# A helical minibinder against a nuclear transport factor 2 family protein

The surface covered by this binder lies on a nuclear transport factor 2 family protein from Brochothrix thermosphacta. It is a patch of strands and loops, bordered by a helix, with hydrophobic side chains in the middle and mostly acidic ones around the rim.

Target sequence: MTIQLPDSVRNYFQASNTYESDILLDCFVEDAIFDDIGTIYTGRVAIKNHLVQENNDLNTHTSILKGVKVKDDYLVTAKVSGDFAGSPINFNFLFTTKNEKISKIKISLVD

Starting binder, 70 residues: MEFTSKDRFSFLAALSTLLEQRDDEDVSPEERRELTREAREMIREFRTNFPEHLTPEMLELIDRVERLIQ

Predicted complex (target, then binder):
């Protein structure tokens, strides 16, 4: 298996898959940044609202494929399936943590 | 014209498929041509209908895919 991921990162994926918005909100620091392939969401409330709407709209499920530590960050490759043509997609999630919570996620397509 | 989460994910899925197909020997030449045609059409429609969603990072991704399918 991959390296051990912080609780906040594991909880992010768990809450995303169970659609538990309060738990998802609590994964982030208040001023967290979510960079979705160049589209920026600022603040954990905005991030939660975006993720909940997106996950519900698409009935998403995310499976972690691997995770590695890159300097002080965690790079997680995950497969996202849902109600969209061409499902599933592999994404890279680069997590930065602060005070044991997520302060930034940068999403990109694999390769 | 509304740009939905489904539109965005379907677009990204088409791009991801082409990036992954480059190395996938199980995809037939005929299937690859079909995926390429669909991806080109989706890119054209995205540029036409949702230009405000073409961030610099999205544009670089599109350019990368277009070079692969030329």
């Amino acid at each position: 298996m991959t390296i051990q991921l912080p609780d906040s990162v594991r909880n992010y994926f768990q809450a995303s898959n169970t659609y538990e918005s309060d738990i998802l909100l609590d994964c982030f620091v208040e001023d967290a940044i979510f960079d979705d392939i160049g589209t920026i969401y600022t603040g954990r409330v905005a991030i939660k609202n975006h993720l909940v709407q997106e996950n519900n709209d698409l009935n998403t499920h995310t499976s972690i494929l691997k995770g590695v530590k890159v300097k002080d960050d965690y790079l997680v490759t995950a497969k996202v399936s849902g109600d969209f043509a061409g499902s599933p997609i592999n994404f890279n999630f680069l997590f930065t943590t602060k005070n044991e919570k997520i302060s930034k996620i940068k999403i990109s397509l694999v390769d | 014209m509304e740009f939905t989460s489904k539109d965005r994910f379907s677009f990204l899925a088409a791009l991801s498929t082409l990036l992954e197909q480059r190395d996938d020997e199980d995809v037939s030449p005929e299937e690859r041509r079909e995926l390429t045609r669909e991806a080109r059409e989706m890119i054209r429609e995205f540029r036409t209908n949702f230009p405000e969603h073409l961030t610099p990072e999205m544009l670089e991704l599109i350019d990368r895919v277009e070079r692969l399918i030329q």

All structures and binding effects described here came from computation, and none was measured.

In the starting model, the binder's first helix laid Phe9, Leu12 and Ala13 across a surface formed by target Ile37, Leu58, Phe84, Ile89, Phe91 and Leu109, while binder Arg8 paired with target Asp36. The third helix ran alongside, bringing binder Glu57 to target Lys106 and binder Arg64 to target Asp111. Each mutant was built on the current lead, the best design up to that point, and compared with it.

## 1. L19F and E57D

The L19F and E57D replacements boosted predicted affinity for the target. Near the end of the first helix, Leu19 had only grazed target Leu109, Val110 and Asp111, whereas the larger Phe19 rested against Leu109 and Asp111. On the third helix, Asp57 kept the salt bridge to target Lys106 and stayed close to Ile37 and the like-charged Asp35. It touched Gly38 but lacked the glutamate's hydrogen bond to that backbone.

Elsewhere, binder Arg22 gained a hydrogen bond to the target Asp111 backbone, and binder Leu12 lost touch with Leu109. Better filling by the ring was a plausible explanation, although the two replacements were not separated. Both were carried forward.

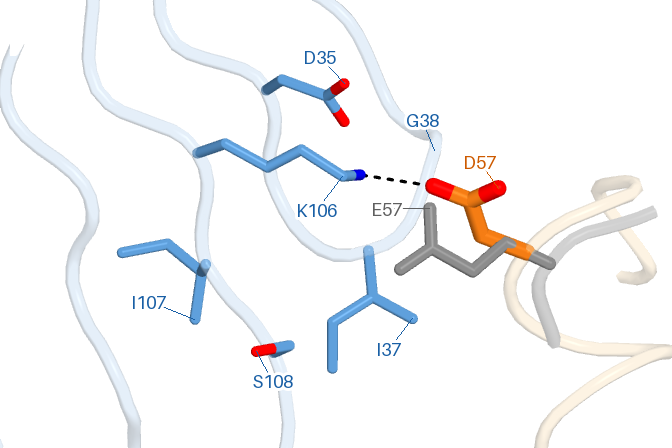
E57D beside target Asp35, Ile37, Gly38 and Lys106, with the old side chain in gray, the new one in orange and target residues in blue. These views use one predicted model apiece and draw its polar contacts as dashes; the text counts only contacts that most of the models share.

## 2. S16Y

For the S16Y mutant, the computed result was a gain in binding over the current lead. Ser16, on the target-facing side of the first helix, had reached only target Leu109. Tyr16 spread across Ile89, Asn90, Leu109 and Val110 and formed a hydrogen bond with Asn90. Tyrosine probably suited this spot because it could cover exposed hydrophobic surface while also satisfying a polar neighbour. This single replacement joined the lead.

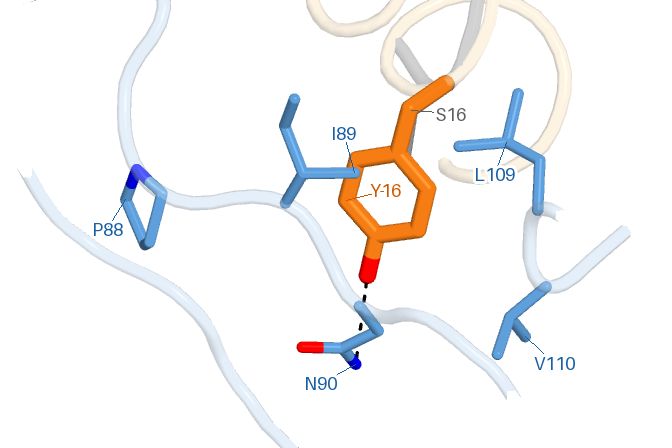
S16Y with target Ile89, Asn90, Leu109 and Val110.

## 3. K6E, L12F and Y16F

Carrying K6E, L12F and Y16F, the binder was predicted to attach far less firmly. It could not be placed reliably, so only the old contacts offered clues. Lys6 had lain against target Leu58 and Phe84, Leu12 against Ile37 and Phe91, and Tyr16 had been hydrogen-bonded to Asn90. Glu6 brought negative charge toward an acidic rim, Phe12 may have crowded its site, and Phe16 lacked the hydroxyl. Any of these could have contributed, and none was kept.

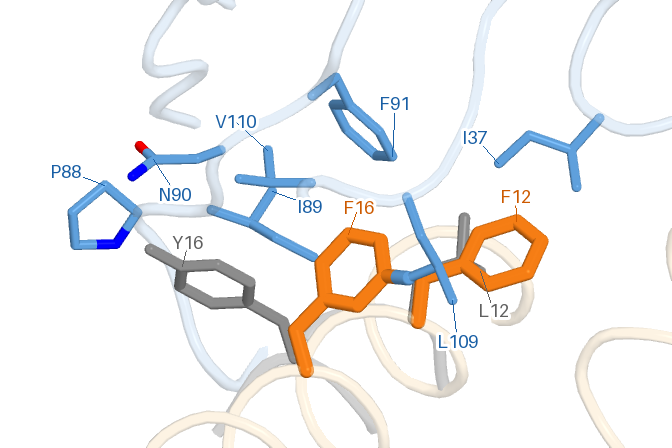
Y16F and L12F with target Ile37, Ile89, Asn90, Phe91 and Leu109.

## 4. F50L

In the model, the F50L mutant engaged the target far less strongly than the current lead did. Position 50 lay in a binder loop, and neither side chain made a lasting contact with the target. The only interface change was an added contact between binder Met58 and target Ile37, which did not explain the loss. Phe50 may have supported the binder's own fold, and it was retained.

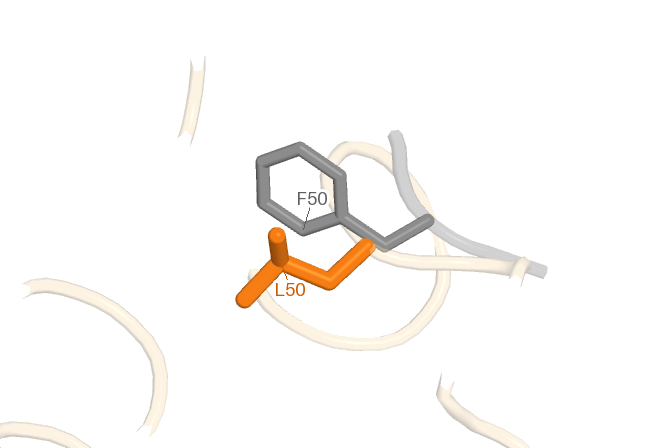
F50L, with no target residue near enough to be drawn.

## 5. R8L, D57N and R64N

The prediction for R8L, D57N and R64N together was severely impaired binding. In the lead, Arg8 had held target Asp36 through a salt bridge and a backbone hydrogen bond, Asp57 had paired with Lys106 and by now bonded to the Gly38 backbone, and Arg64 had paired with Asp111.

With all three charges removed, the binder settled in a different pose. Leu8 merely brushed target Ile37, Asn57 bonded to the Leu109 backbone, and Asn64 found no regular partner. The salt bridges probably helped to orient the helices as a group, so the lead kept all three.

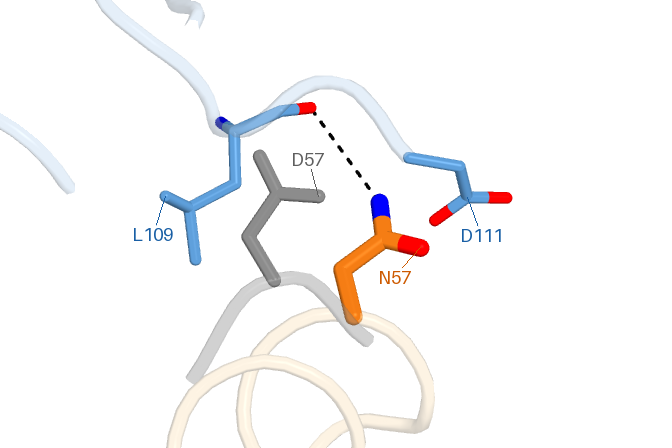
D57N with target Leu109 and Asp111, the old binder superimposed on the new pose.

## 6. E31R, E38R and R64K

With E31R, E38R and R64K, modelled affinity was higher than that of the current lead. Positions 31 and 38, on the second helix, had no persistent target contact before or after, and Lys64 preserved the salt bridge that Arg64 had made with target Asp111. Direct contacts therefore did not account for the gain. Exchanging two acids for two bases may have improved long-range attraction to the acidic target, or changed the binder's internal charge balance. All three replacements were carried forward.

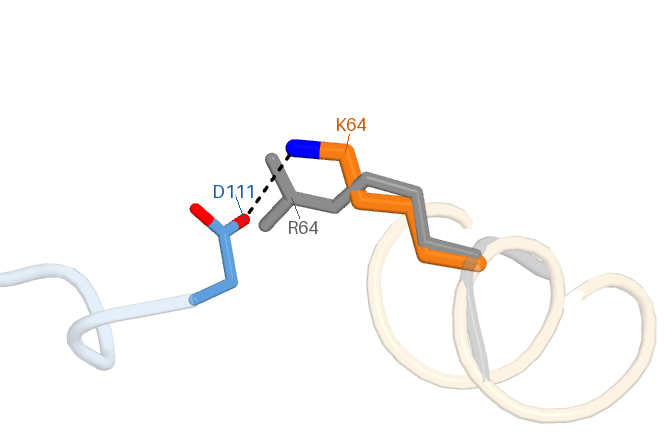
R64K with target Asp111.

## 7. S5L, F9K and S10L

The S5L, F9K and S10L replacements badly compromised predicted affinity and left no dependable model of the complex. On the first helix, Ser5 had touched target Leu58, Ser10 had bonded to the Ala85 backbone, and Phe9 had nestled among Glu54, Leu58, Phe84 and Phe91. Putting a charged lysine into that largely hydrophobic recess was the likeliest problem, though the two bulkier leucines could have added to it. The lead was unchanged.

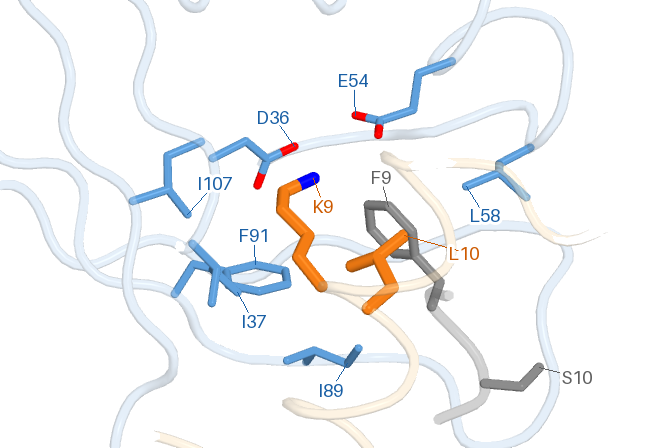
F9K and S10L superimposed on the earlier design's pose, with target Ile37, Glu54, Leu58, Ile89 and Phe91.

## 8. F9K and D57E

The computed result for F9K with D57E was a large loss relative to the current lead, with no convincing placement of the binder. Glu57 restored a residue that had reached target Lys106 in the starting design, so suspicion fell mainly on Lys9. Even with target Glu54 nearby, a lysine would be expected to substitute poorly for a ring lying against Leu58, Phe84 and Phe91. Neither replacement was adopted.

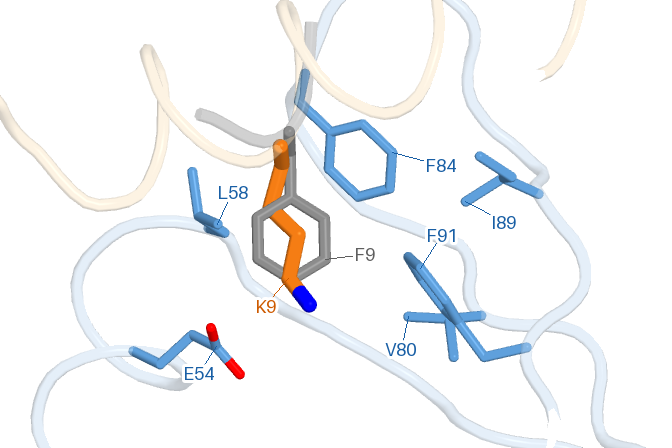
F9K with target Glu54, Leu58, Phe84 and Phe91.

## 9. M58E

Carrying M58E alone, the binder was expected to attach far less firmly. Binder Met58, on the third helix, had rested against target Ile37, and the glutamate mutant gave no trustworthy pose. A carboxylate beside that hydrophobic side chain would probably be costly to strip of water, and it might also have disturbed the packing of the binder's helices. Met58 stayed.

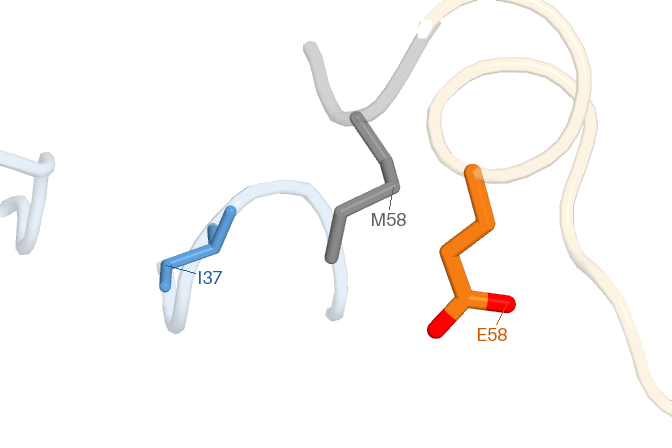
M58E with target Ile37.

## 10. S10A and M58E

The mutant combining S10A and M58E was modelled as engaging the target far less strongly than the current lead, and its position was again uncertain. Ala10 could not make the serine's hydrogen bond to the target Ala85 backbone, and Glu58 again replaced the hydrophobic partner of target Ile37. Since M58E had produced a large loss by itself, this result said little about position 10. The pair was discarded.

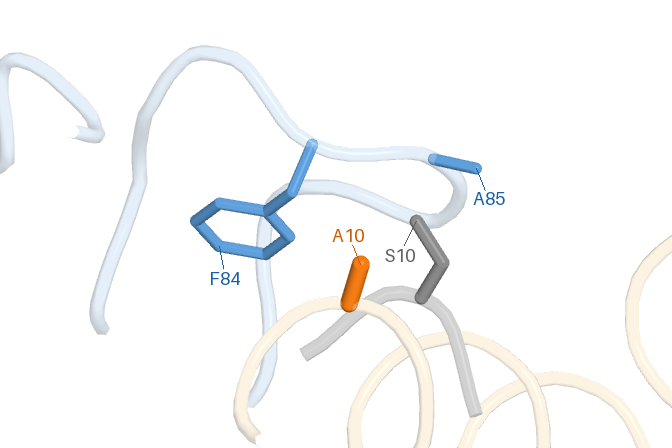
S10A with target Phe84 and Ala85.

## 11. D57E and L61I

The prediction for D57E with L61I was essentially unaltered binding. Glu57 retained the salt bridge to target Lys106 and the contacts with Ile37 and Gly38, though not the backbone hydrogen bond. One turn along the third helix, Ile61 met target Leu109 as Leu61 had. Both positions seemed to accept a close chemical relative. That strengthened the case against Lys9 in mutant 8 and suggested that Phe19 mattered more than Asp57 in mutant 1. The lead stood.

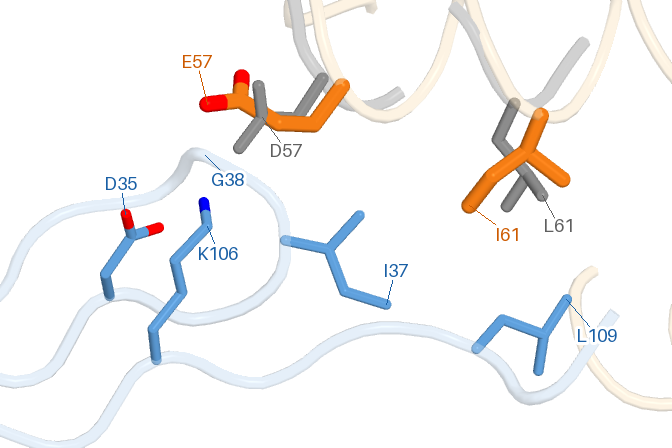
D57E and L61I with target Asp35, Ile37, Gly38, Lys106 and Leu109.

## 12. F9L and S10I

With F9L and S10I, computed affinity was much lower than that of the current lead, and no well-defined complex emerged. Leu9 was still hydrophobic but may have been too small to span target Leu58, Phe84 and Phe91 as the ring had. Ile10 meanwhile put a branched side chain where serine had bonded to the Ala85 backbone. Hydrophobicity alone was apparently insufficient at this pair of positions, and neither replacement was kept.

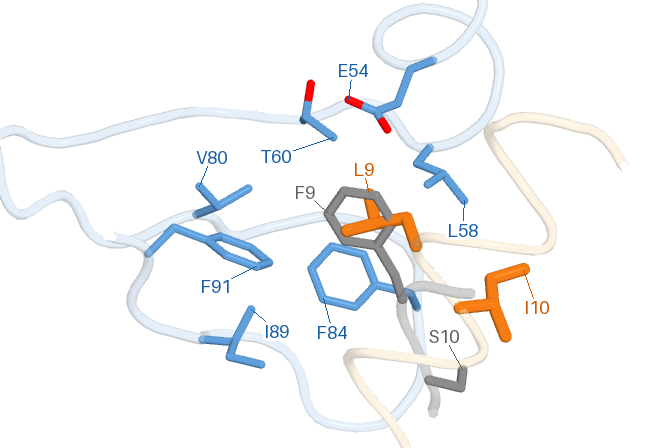
F9L and S10I with target Glu54, Leu58, Phe84, Ile89 and Phe91.

## 13. F9K and S10Y

The F9K and S10Y replacements sharply reduced predicted affinity, again without a credible binding mode. Tyr10 supplied a ring in place of the serine facing target Ala85, but it did not make up for removing the ring next door from Leu58, Phe84 and Phe91. Every mutant lacking Phe9 had lost heavily, which pointed to an anchoring role, although that residue had never been replaced alone. The lead remained as it was.

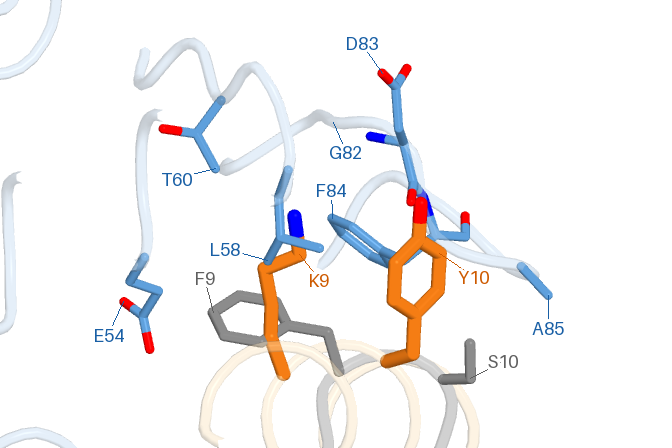
F9K and S10Y superimposed on the earlier design's pose, with target Glu54, Leu58, Asp83, Phe84 and Ala85.

## 14. S10D, L15W and K64R

For S10D, L15W and K64R, the modelled result was near parity with the current lead. Asp10 kept a hydrogen bond to the target Ala85 backbone. Trp15, on the first helix, only skimmed target Leu109, as Leu15 had, so its bulk seemed to go unused. Arg64 maintained the salt bridge to Asp111 and lay more closely against it.

Binder Leu12 regained target Leu109, while binder Lys6 lost a contact it had acquired with Asp83 and binder Asp57 lost its bond to Gly38. These small exchanges brought no net advantage and were not carried forward.

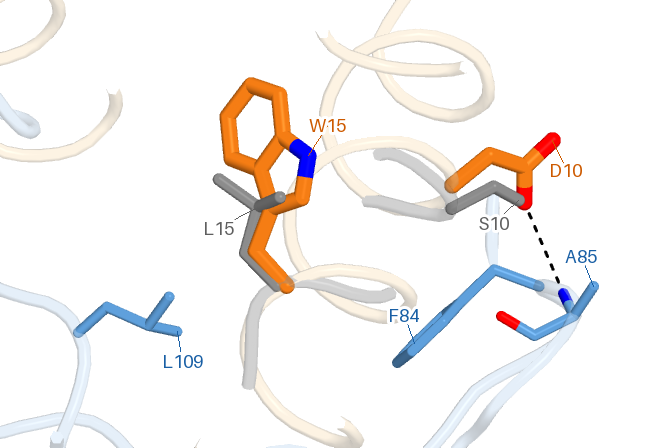
S10D and L15W with target Phe84, Ala85 and Leu109.

## 15. S10A

Carrying only S10A, the binder was predicted to attach about as firmly as the current lead. Ala10 gave up the hydrogen bond to the target Ala85 backbone and sat lightly beside Phe84 and Ala85. That bond therefore appeared dispensable, consistent with M58E having caused the loss in mutant 10. Whether the bulky residues tried at position 10 were harmful remained open, because each had accompanied a replacement of Phe9. The lead kept Ser10.

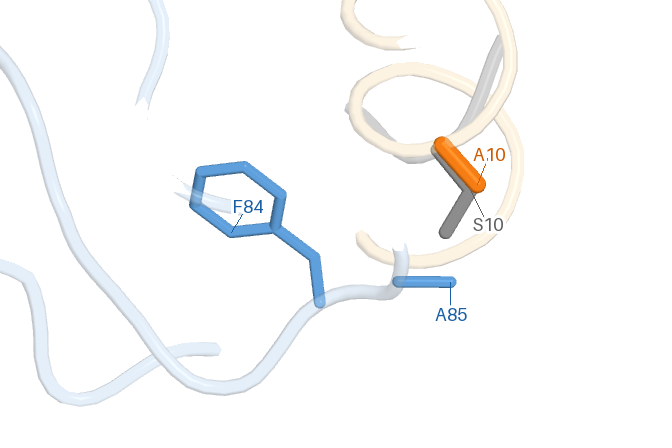
S10A with target Phe84 and Ala85.

## 16. K6H, L15E and D57R

The mutant with K6H, L15E and D57R engaged the target far more weakly in the calculation, and its orientation could not be established. Lys6 had contacted target Leu58 and Asp83, and Leu15 had been marginal to the interface near Leu109. Arg57 might have relieved repulsion from target Asp35, but it also set a positive charge where the salt bridge to Lys106 had been. That reversal was a reasonable suspect, though His6 and Glu15 could not be excluded. None was retained.

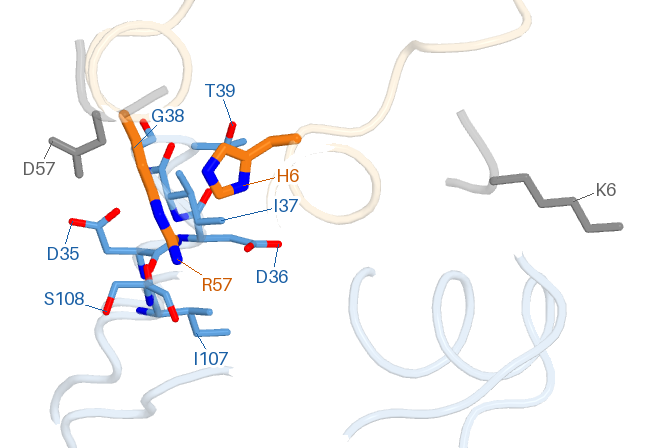
D57R and K6H superimposed on the earlier design's pose, with target Asp35, Asp36, Ile37 and Gly38.

## 17. A13P, F19L and L61M

The prediction for A13P, F19L and L61M was greatly impaired binding. Pro13 still met target Phe84, Gly86 and Ile89, and Met61 still met Leu109, but Leu19 lost the ring's hold on Leu109 and Asp111.

Contacts also shifted along the first helix. Binder Ser5 traded target Leu58 for a hydrogen bond to target Asp57, and binder Arg8 lost its bond to the Asp36 backbone while gaining a salt bridge to Glu54. Binder Leu12 left target Ile37, and binder Ala14 reached Ala85. A proline in mid-helix could have caused such a distortion, with the loss of Phe19 adding to the cost. These replacements were dropped.

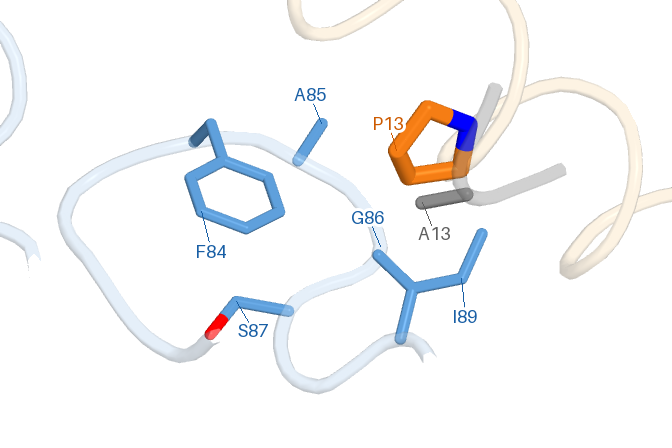
A13P with target Phe84, Ala85, Gly86 and Ile89.

## The best design and what the target wants

The best design was mutant 6, which carried S16Y, L19F, E31R, E38R, E57D and R64K. Its predicted binding was far better than that of the starting binder, and its interface was modelled with confidence.

Final binder: MEFTSKDRFSFLAALYTLFEQRDDEDVSPERRRELTRRAREMIREFRTNFPEHLTPDMLELIDKVERLIQ

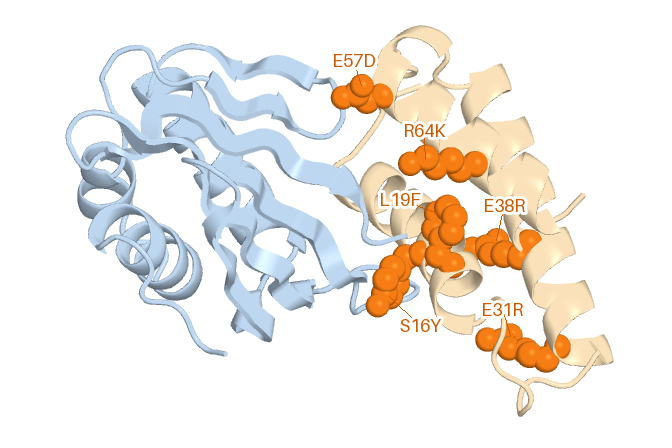
The whole final complex, with the target in pale blue, the binder in pale orange and side chains that differ from the start as orange spheres.

The predictions favored a continuous hydrophobic face on the binder's first helix: Phe9 among target Leu58, Phe84 and Phe91, Leu12 on Ile37 and Phe91, and a small, helix-friendly Ala13 against Phe84, Gly86 and Ile89. Aromatic residues extended that face, with Tyr16 reaching Asn90 and Val110 and Phe19 covering Leu109. On the third helix, the models favored Met58 beside target Ile37 and leucine or isoleucine at position 61.

Around the rim, they favored matched charges: binder Arg8 for target Asp36, either acid at binder position 57 for Lys106, and either lysine or arginine at position 64 for Asp111. Arginines at positions 31 and 38 accompanied a predicted gain without contacting the target, while position 10 accepted serine, alanine or aspartate.

The clearest changes to avoid, each unfavorable by itself in the models, were glutamate at binder position 58 and leucine in place of Phe50, even though the latter lay outside the interface. Evidence from combined replacements also argued against giving up Phe9, removing the salt bridges together, reversing the charge at position 57 or putting proline in the first helix.